The chemical problem at this site was to cover greasy side chains that lay among charged ones. The target was an RNA polymerase sigma subunit from Alphaproteobacteria, possibly just one domain of it, and its helices presented leucine, methionine and aromatic rings alongside arginines and carboxylates. A binder had to shelter the nonpolar groups while leaving the charges either water or a partner. Every structure and outcome described here was computed, and none was measured.

Target sequence: MLSEPSDEDLMSAIAEGDQKAFNLLTSRHLKMVHAIALQRLKHPSDAEEVAQDVFTRLWQNAPKWEAEAKISTWLYRVCVNRSIDMLRRRKPMTDIDDVPEIPDSADNALQTLEAKDRKKHMEQALGHLTSEQRDAIQLVYFSEMRQQEAADALGLSLAALESLLRRARKKLHTVLDENYEELY

Starting binder, a 69-residue minibinder: MLIKFLKYLINHPNKVELKQFMNLIKILMDDTIDDGKKKGKLTKEDKKYLKKLAKIYIKFKKKYEKLKQ

Modelled complex:
Amino acid sequence: MLSEPSDEDLMSAIAEGDQKAFNLLTSRHLKMVHAIALQRLKHPSDAEEVAQDVFTRLWQNAPKWEAEAKISTWLYRVCVNRSIDMLRRRKPMTDIDDVPEIPDSADNALQTLEAKDRKKHMEQALGHLTSEQRDAIQLVYFSEMRQQEAADALGLSLAALESLLRRARKKLHTVLDENYEELY
Amino acid sequence: MLIKFLKYLINHPNKVELKQFMNLIKILMDDTIDDGKKKGKLTKEDKKYLKKLAKIYIKFKKKYEKLKQ
């Protein structure tokens, strides 16, 4: 009987200043936006900053919204663009230069260094894939989104998403088959 | 690249990453099995590959279950 409002219904309400509609739309899409930002930036606080910026831009653009694309597609594209902009603002990073000059505490400084080390290794993990392939893996395999929903967010047909994932799996197969002994 | 991260993850386990890469490994195994069904037989190389992935999966699963405790 009672169904959840559509993204389009929520956008109409947001355009009129409805904060509850904005909170609902944000909570509906936050997981996807945060996952893509985190995958691309490999840094939790930067991913949080991008996610906040994406939804702020949604709020600001809601009055001008024209339904030419799905909301999830728009959110994804803004997330990618903001992530690229953030990467361009970063200095080239080294392990020693990544320690805050004035850390809040010794525990905070150690946590920062551990996060940086993990980020470095994670950035290398899927480096053979295109960024689109990594996004698809993130949404479908890591976030376990339904394939149609992931295709909608990525702005792809379902067939195009399946082809993209198949090519990604092929590359990963080659990497794992050729380098297994290095693991053990 | 991927292999380096898998080694890192074994030594620095993280619950979310273990689950993510366990899912990925399982998908890659299923992909190989499905290819074998289309060809009518798993090759000797396919079976070797599947054994490799199964060993990684089991190792990750043990690490994952320890973190749930």
């Amino acid at each position: 009987m009672l169904s959840e409002p559509s993204d389009e219904d929520l956008m109409s309400a947001i355009a009129e200043g409805d904060q509850k509609a904005f909170n609902l739309l944000t909570s509906r899409h936050l997981k996807m936006v945060h996952a893509i930002a985190l995958q691309r930036l490999k840094h939790p606080s930067d991913a949080e900053e991008v996610a906040q910026d994406v939804f702020t831009r949604l709020w600001q653009n809601a009055p001008k919204w024209e339904a030419e694309a799905k909301i999830s597609t728009w959110l994804y594209r803004v997330c990618v663009n903001r992530s690229i902009d953030m990467l361009r603002r970063r200095k080239p990073m080294t392990d020693i230069d990544d320690v805050p000059e004035i850390p809040d505490s010794a525990d905070n400084a150690l946590q920062t260094l551990e996060a940086k080390d993990r980020k470095k290794h994670m950035e290398q993990a899927l480096g053979h894939l295109t960024s689109e392939q990594r996004d698809a893996i993130q949404l479908v395999y890591f976030s376990e989104m339904r394939q149609q929903e992931a295709a909608d967010a990525l702005g792809l047909s379902l067939a195009a998403l399946e082809s993209l994932l198949r090519r990604a799996r092929k590359k990963l197969h080659t990497v794992l088959d050729e380098n297994y002994e290095e693991l053990y | 690249m991927l292999i380096k991260f898998l080694k890192y993850l074994i030594n620095h386990p993280n619950k979310v990453e273990l689950k993510q890469f366990m899912n990925l490994i399982k998908i890659l195994m299923d992909d190989t099995i499905d290819d074998g069904k289309k060809k009518g037989k798993l090759t000797k190389e396919d079976k070797k590959y599947l054994k490799k992935l199964a060993k990684i999966y089991i190792k990750f699963k043990k690490k994952y279950e320890k973190l749930k405790q």

In the starting model, binder helix 1 lay along target residues Asp117 to Ala125 and also reached Leu176 and Leu183. Helix 2 covered the target's Tyr141, Phe142, Arg169 and Leu172, and helix 3 met its Asp177 and Tyr180. Each mutant was made from the running best, initially this design, and compared with it. All changes were to the binder.

## Mutant 1: Leu2→Lys/Lys4→Arg

Both changes fell in helix 1, where Leu2 rested against target Ala125 and Leu176 and made a backbone hydrogen bond with Ala125. Lys4 only grazed target His121.

The predicted effect was strongly negative, and the mutant could not be placed reliably on the target. Lysine for arginine is a mild exchange, so the likelier culprit was the new charge at position 2, among nonpolar neighbours, though the two were not separated.

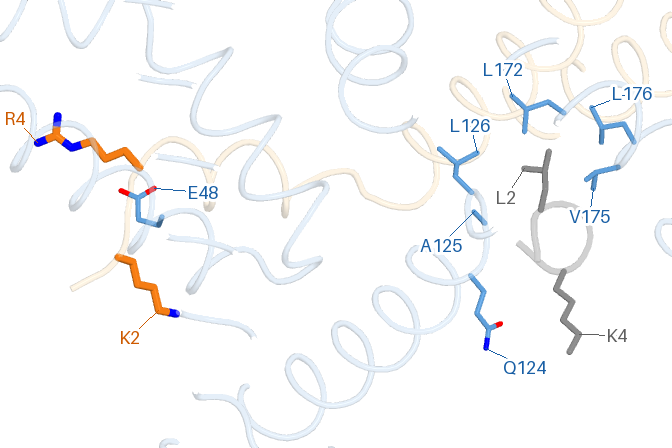
Leu2→Lys/Lys4→Arg is laid onto the earlier pose near target Ala125, Val175 and Leu176, with old side chains gray, new ones orange and target residues blue. Only one of the repeated predictions is pictured each time, with dashes for its possible hydrogen bonds; a bond that most other predictions lack is treated as absent in the text.

## Mutant 2: Pro13→Trp

Pro13 sat in the loop between helices 1 and 2, at the edge of contact with target Arg118.

This single change had a large negative predicted effect and left no trustworthy pose. So faint a contact did not explain the loss. Proline restricts the backbone, and it may have shaped the loop that let neighbouring His12 hydrogen-bond to Arg118.

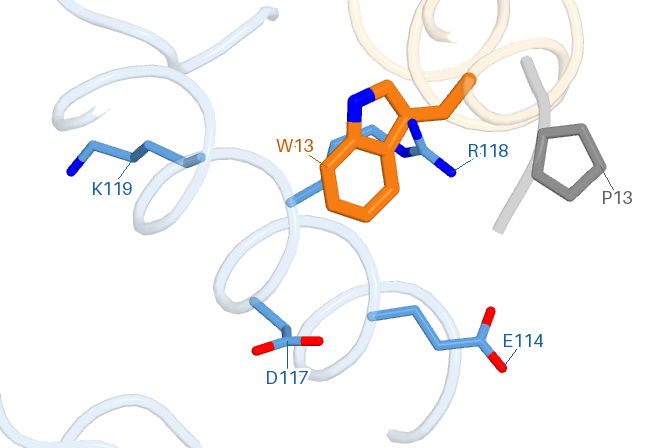
Pro13→Trp is overlaid on the earlier pose beside target Asp117 and Arg118.

## Mutant 3: Glu17→Leu/Gln20→Glu

In helix 2, Glu17 lay against target Arg118 and formed a salt bridge with it, while Gln20 leaned on target Phe142.

The prediction turned sharply negative, with no dependable arrangement of the complex. Leucine could not pair with the arginine, and glutamate put a charge beside an aromatic ring. Either could have been costly.

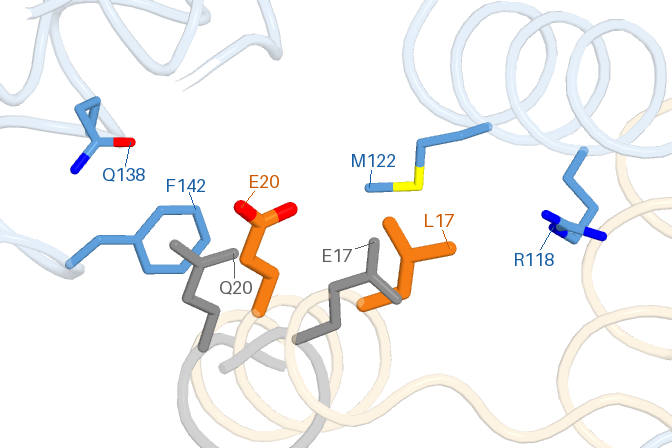
Glu17→Leu/Gln20→Glu is shown with target Arg118, Gln138 and Phe142.

## Mutant 4: Ile27→Glu/Ile56→Tyr

Ile27, in helix 2, touched target Tyr141. Ile56, in helix 3, nestled against target Tyr180 and Leu183.

The predicted effect was negative. Glu27 stayed on Tyr141 and gained a salt bridge to target Arg169, but Tyr56 merely brushed target Glu181. The pose shifted: binder Gln20, Leu24 and Lys52 found new contacts, while Leu2 left Ala125 and Ile3 left Asn179 and Leu183. The added ion pair apparently did not repay the lost packing.

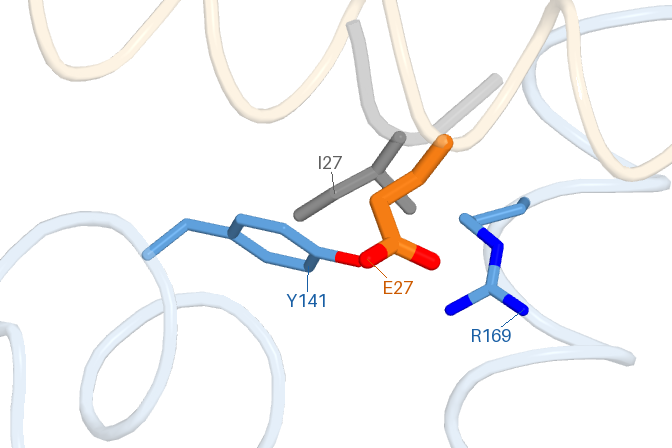
Ile27→Glu is shown with target Tyr141 and Arg169.

## Mutant 5: Phe5→Leu/Lys55→Tyr

The ring of Phe5, in helix 1, covered target His121, Met122 and Ala125. Lys55, in helix 3, hardly reached target Tyr180.

Here the computed effect was negative. Leu5 kept the same partners and Tyr55 settled against Tyr180, although binder Tyr49 lost touch with target Leu176. The contacts offered little explanation, but leucine may have filled the space less completely than a flat ring.

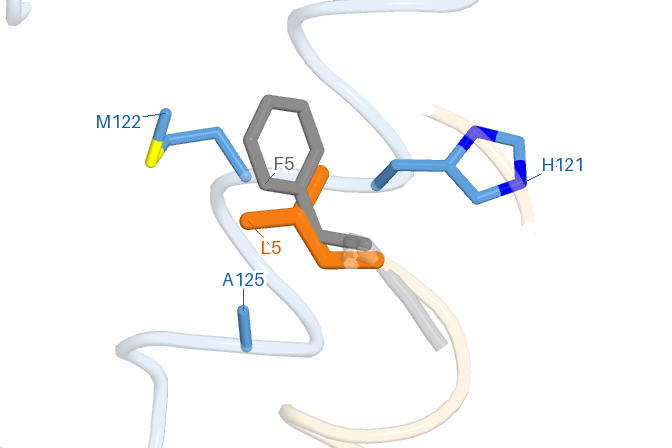
Phe5→Leu is shown against target His121, Met122 and Ala125.

## Mutant 6: Gln20→Leu/Lys59→Val

Gln20 bordered target Phe142, and Lys59, in helix 3, lay along Tyr184, the target's last residue.

Together the changes had a negative predicted effect. Leu20 still met Phe142, but the short Val59 scarcely reached Tyr184. Binder Leu2 picked up target Val175, while Phe21 lost Phe142, Tyr49 lost Leu176, and Lys7 lost its hydrogen bond to the backbone of target Glu182. These scattered losses suggested a looser overall fit, which neither change could be blamed for alone.

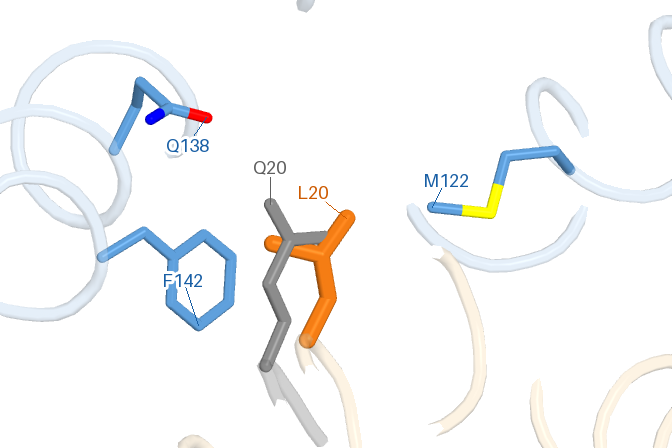
Gln20→Leu is shown near target Met122, Gln138 and Phe142.

## Mutant 7: Phe5→Pro/Leu53→Phe

This mutant replaced the ring over target His121, Met122 and Ala125, along with Leu53 of helix 3, which made only glancing contact with target Leu176.

A strongly negative predicted effect followed, and no credible pose emerged. Proline offers less surface than phenylalanine and lacks the amide hydrogen that a helix uses, so it may have distorted helix 1. The larger residue at 53 could also have crowded the binder's interior.

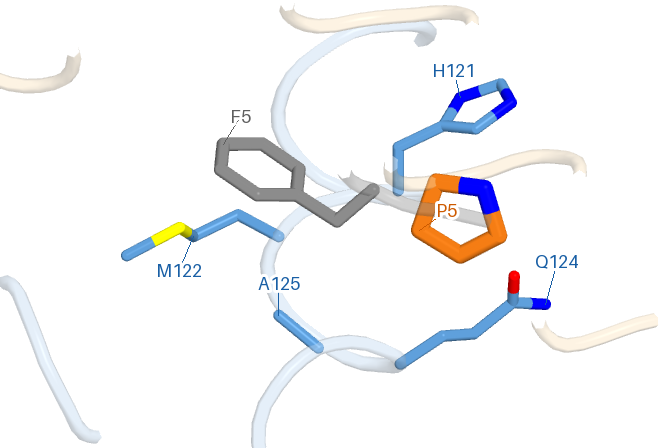
Phe5→Pro is superimposed on the earlier pose next to target His121, Met122 and Ala125.

## Mutant 8: Tyr8→Leu/Phe21→Leu

Tyr8, in helix 1, hydrogen-bonded to target Asp117 and lay against Asp117, Arg118 and His121. Phe21, in helix 2, spanned target Met122 and Phe142.

The pair was negative in its predicted effect, and the binder's position became uncertain. Leucine preserved greasiness but gave up the broad faces of both rings, plus the tyrosine hydroxyl. Nonpolar character alone was probably not enough for at least one of these positions.

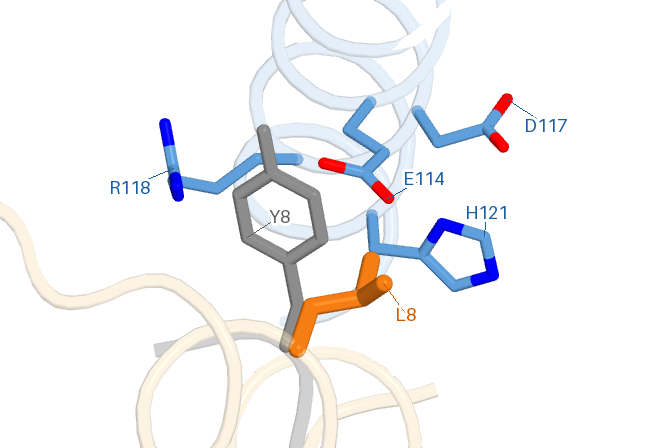
Tyr8→Leu is shown with target Asp117, Arg118 and His121.

## Mutant 9: Lys59→Phe

Only Lys59, the helix 3 residue lying along target Tyr184, was changed.

Its predicted effect was heavily negative, with no reliable complex to inspect. Stacking two rings might have seemed attractive, but this position may have needed a long, flexible, charged side chain. That reading also fitted the valine in mutant 6.

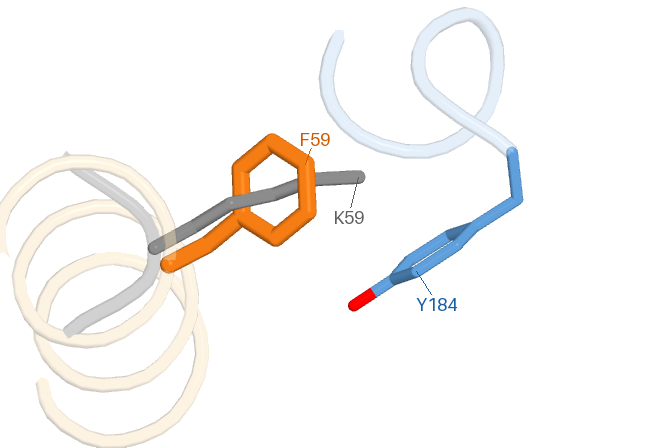
Lys59→Phe is shown beside target Tyr184.

## Mutant 10: Ile3→Thr/Glu17→Gln

Ile3, in helix 1, was tucked among target Leu176, Asn179, Glu182 and Leu183. Glu17 was the salt-bridge partner of target Arg118.

The modelled effect was strongly negative, and the binder found no convincing placement. Both changes roughly preserved shape while altering chemistry: threonine brought a hydroxyl near two leucines, and glutamine removed the charge facing the arginine. Their shares of the loss remained unknown.

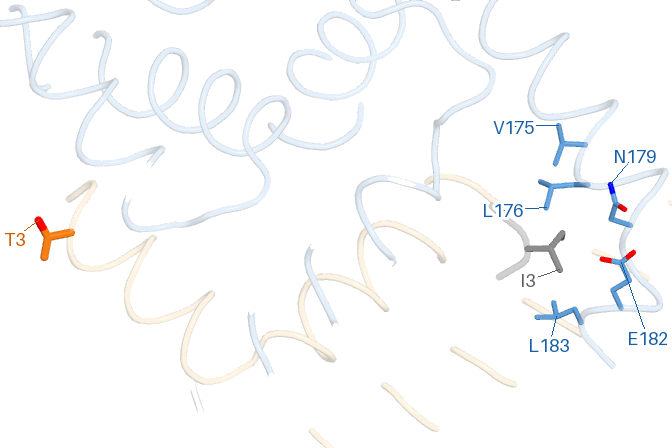
Ile3→Thr is laid onto the earlier pose among target Leu176, Asn179, Glu182 and Leu183.

## Mutant 11: Leu2→Ile/Lys52→Arg

Leu2 contacted target Ala125 and Leu176. Lys52, in helix 3, rested on target Tyr180 and held Asp177 through a salt bridge and a hydrogen bond to its backbone.

The predicted effect was positive, and this mutant became the running best. Ile2 touched target Val175 as well as Ala125 and Leu176, though the backbone hydrogen bond was absent in this model. Arg52 kept the lysine's interactions and added a salt bridge to target Glu181. Isoleucine, unlike the earlier lysine, suited nonpolar surroundings, and arginine's broad charged head could reach neighbouring carboxylates. Either or both may have helped.

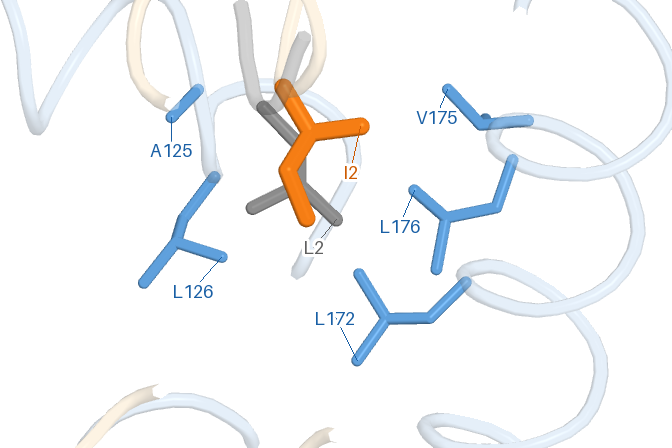
Leu2→Ile is shown with target Ala125, Val175 and Leu176.

## Mutant 12: Ile3→Ala/Glu17→Phe

In the new running best, Ile3 still sat among target Leu176, Asn179, Glu182 and Leu183. Glu17 lay against target Arg118 and paired with both it and target Lys42.

The result was a large negative predicted effect, without a dependable pose. Alanine probably left a gap, and phenylalanine could not balance the positive charges. As in mutants 3 and 10, removal of the Glu17 charge accompanied a steep loss, but always alongside another change.

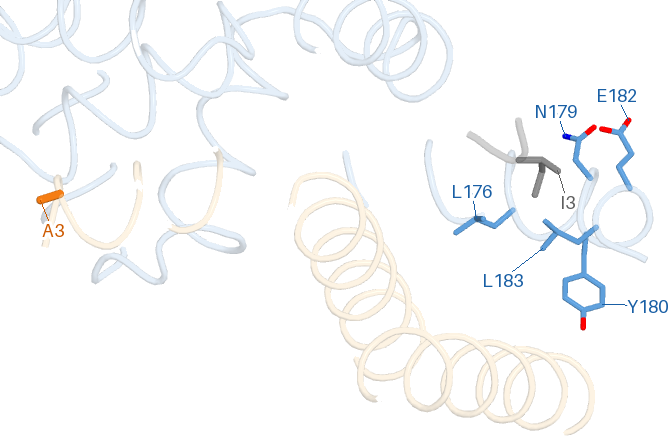
Ile3→Ala is overlaid on the earlier pose near target Leu176, Asn179 and Leu183.

## Mutant 13: Met1→Ser

Met1, just ahead of helix 1, made a backbone hydrogen bond with target Gln124, and it also touched His128 and Val175.

On its own, this change had a positive predicted effect, so it joined Ile2 and Arg52 in the running best. Ser1 retained the hydrogen bond and gave up the packing, so the contacts did not explain the gain. Serine often caps the start of a helix, and it may have steadied helix 1.

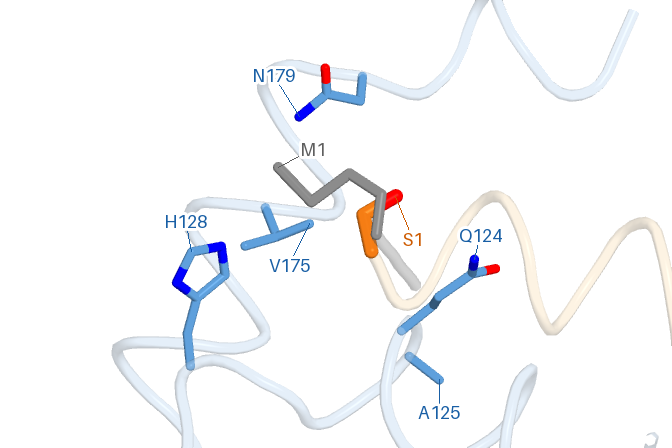
Met1→Ser is shown near target Gln124, His128 and Val175.

## Mutant 14: Gln20→Asn/Ile27→Phe

These helix 2 residues faced adjacent target rings, Gln20 meeting Phe142 and Ile27 meeting Tyr141.

The effect was predicted to be strongly negative. Asn20 remained on Phe142, and Phe27 reached both Tyr141 and target Arg169. Binder Leu6 gained contact with Leu183, and Asn23 bonded to the Tyr141 backbone. However, Tyr8 lost its packing with Asp117, His12 its hydrogen bond to Arg118, and Phe21 its contact with Phe142. A poorer fit along helix 2 may have pulled the binder away from the Arg118 region.

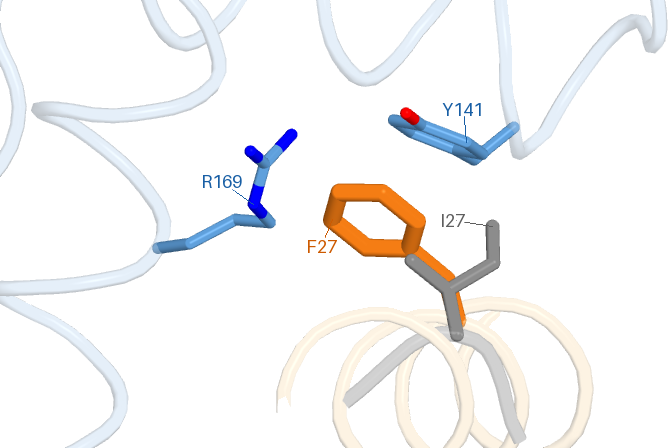
Ile27→Phe is shown with target Tyr141 and Arg169.

## Mutant 15: Leu6→Ile/Lys38→Glu

Leu6, in helix 1, only skimmed target Leu176 and Leu183. Lys38, in helix 2, had no lasting contact with the target.

The predicted effect was positive, and both changes were carried into the running best. Ile6 now sat against Leu183, while Glu38 stayed clear of the target. Binder Lys7 and Arg52 lost their hydrogen bonds to the target backbone. Closer nonpolar packing may have outweighed those losses, or glutamate may have eased repulsion within the lysine-rich binder.

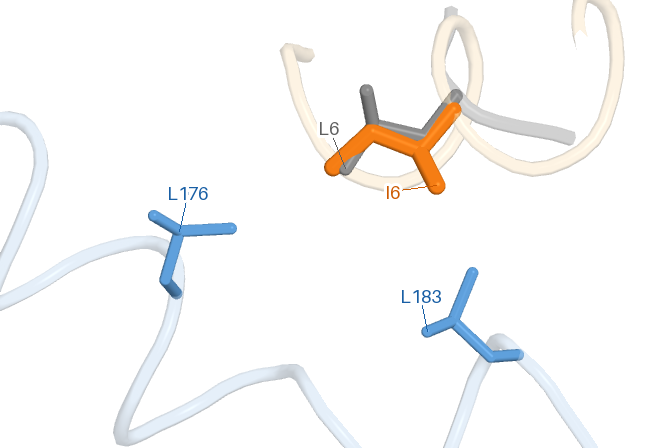
Leu6→Ile is shown with target Leu176 and Leu183.

## The final design

The best design overall was mutant 15, which carried Met1→Ser/Leu2→Ile/Leu6→Ile/Lys38→Glu/Lys52→Arg. The combined predicted effect relative to the start was strongly positive, and the interface was modelled with confidence.

Final sequence: SIIKFIKYLINHPNKVELKQFMNLIKILMDDTIDDGKEKGKLTKEDKKYLKRLAKIYIKFKKKYEKLKQ

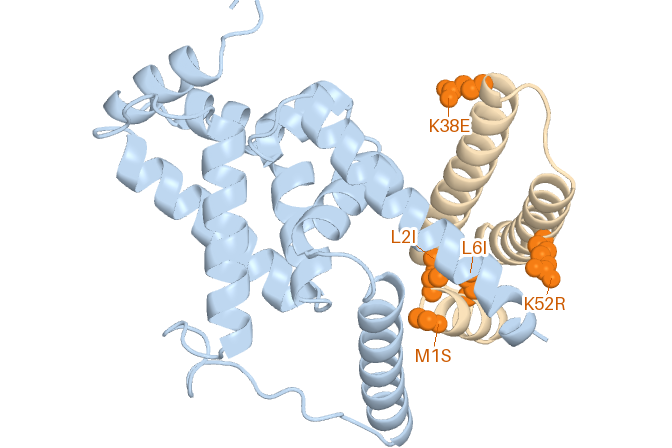
The whole final complex is shown with the target pale blue, the binder pale orange and the side chains that differ from the start as orange spheres.

## What this target wanted from a binder

The predictions favored branched nonpolar side chains early in helix 1, with Ile2, Ile3 and Ile6 covering target Val175, Leu176 and Leu183. A small Ser1 sufficed beside them, and its backbone and that of Ile2 bonded to target Gln124 and Ala125. Aromatic residues at binder positions 5, 8 and 21 covered target Arg118, His121, Met122 and Phe142. Binder Leu24, Ile27 and Leu28 continued the packing across Tyr141 and Leu172, as did Ile56 on Tyr180 and Leu183.

Around this core, the favored design matched charges, with binder Glu17 facing Arg118, Asp31 facing Arg169 and Arg52 facing Glu181. It also kept Pro13, Gln20 and Lys59. Some of these residues, including Leu24, Leu28 and Asp31, were never varied.

The clearest things to avoid were Pro13→Trp and Lys59→Phe, each tested alone. With less certainty, because the changes came in pairs, the predictions argued against a charge at position 2, a small or polar residue at 3, loss of the rings at 5, 8 and 21, a neutral residue at 17, and bulky rings at 27 and 56. They favored modest refinements that preserved the existing fit over new contacts gained at its expense.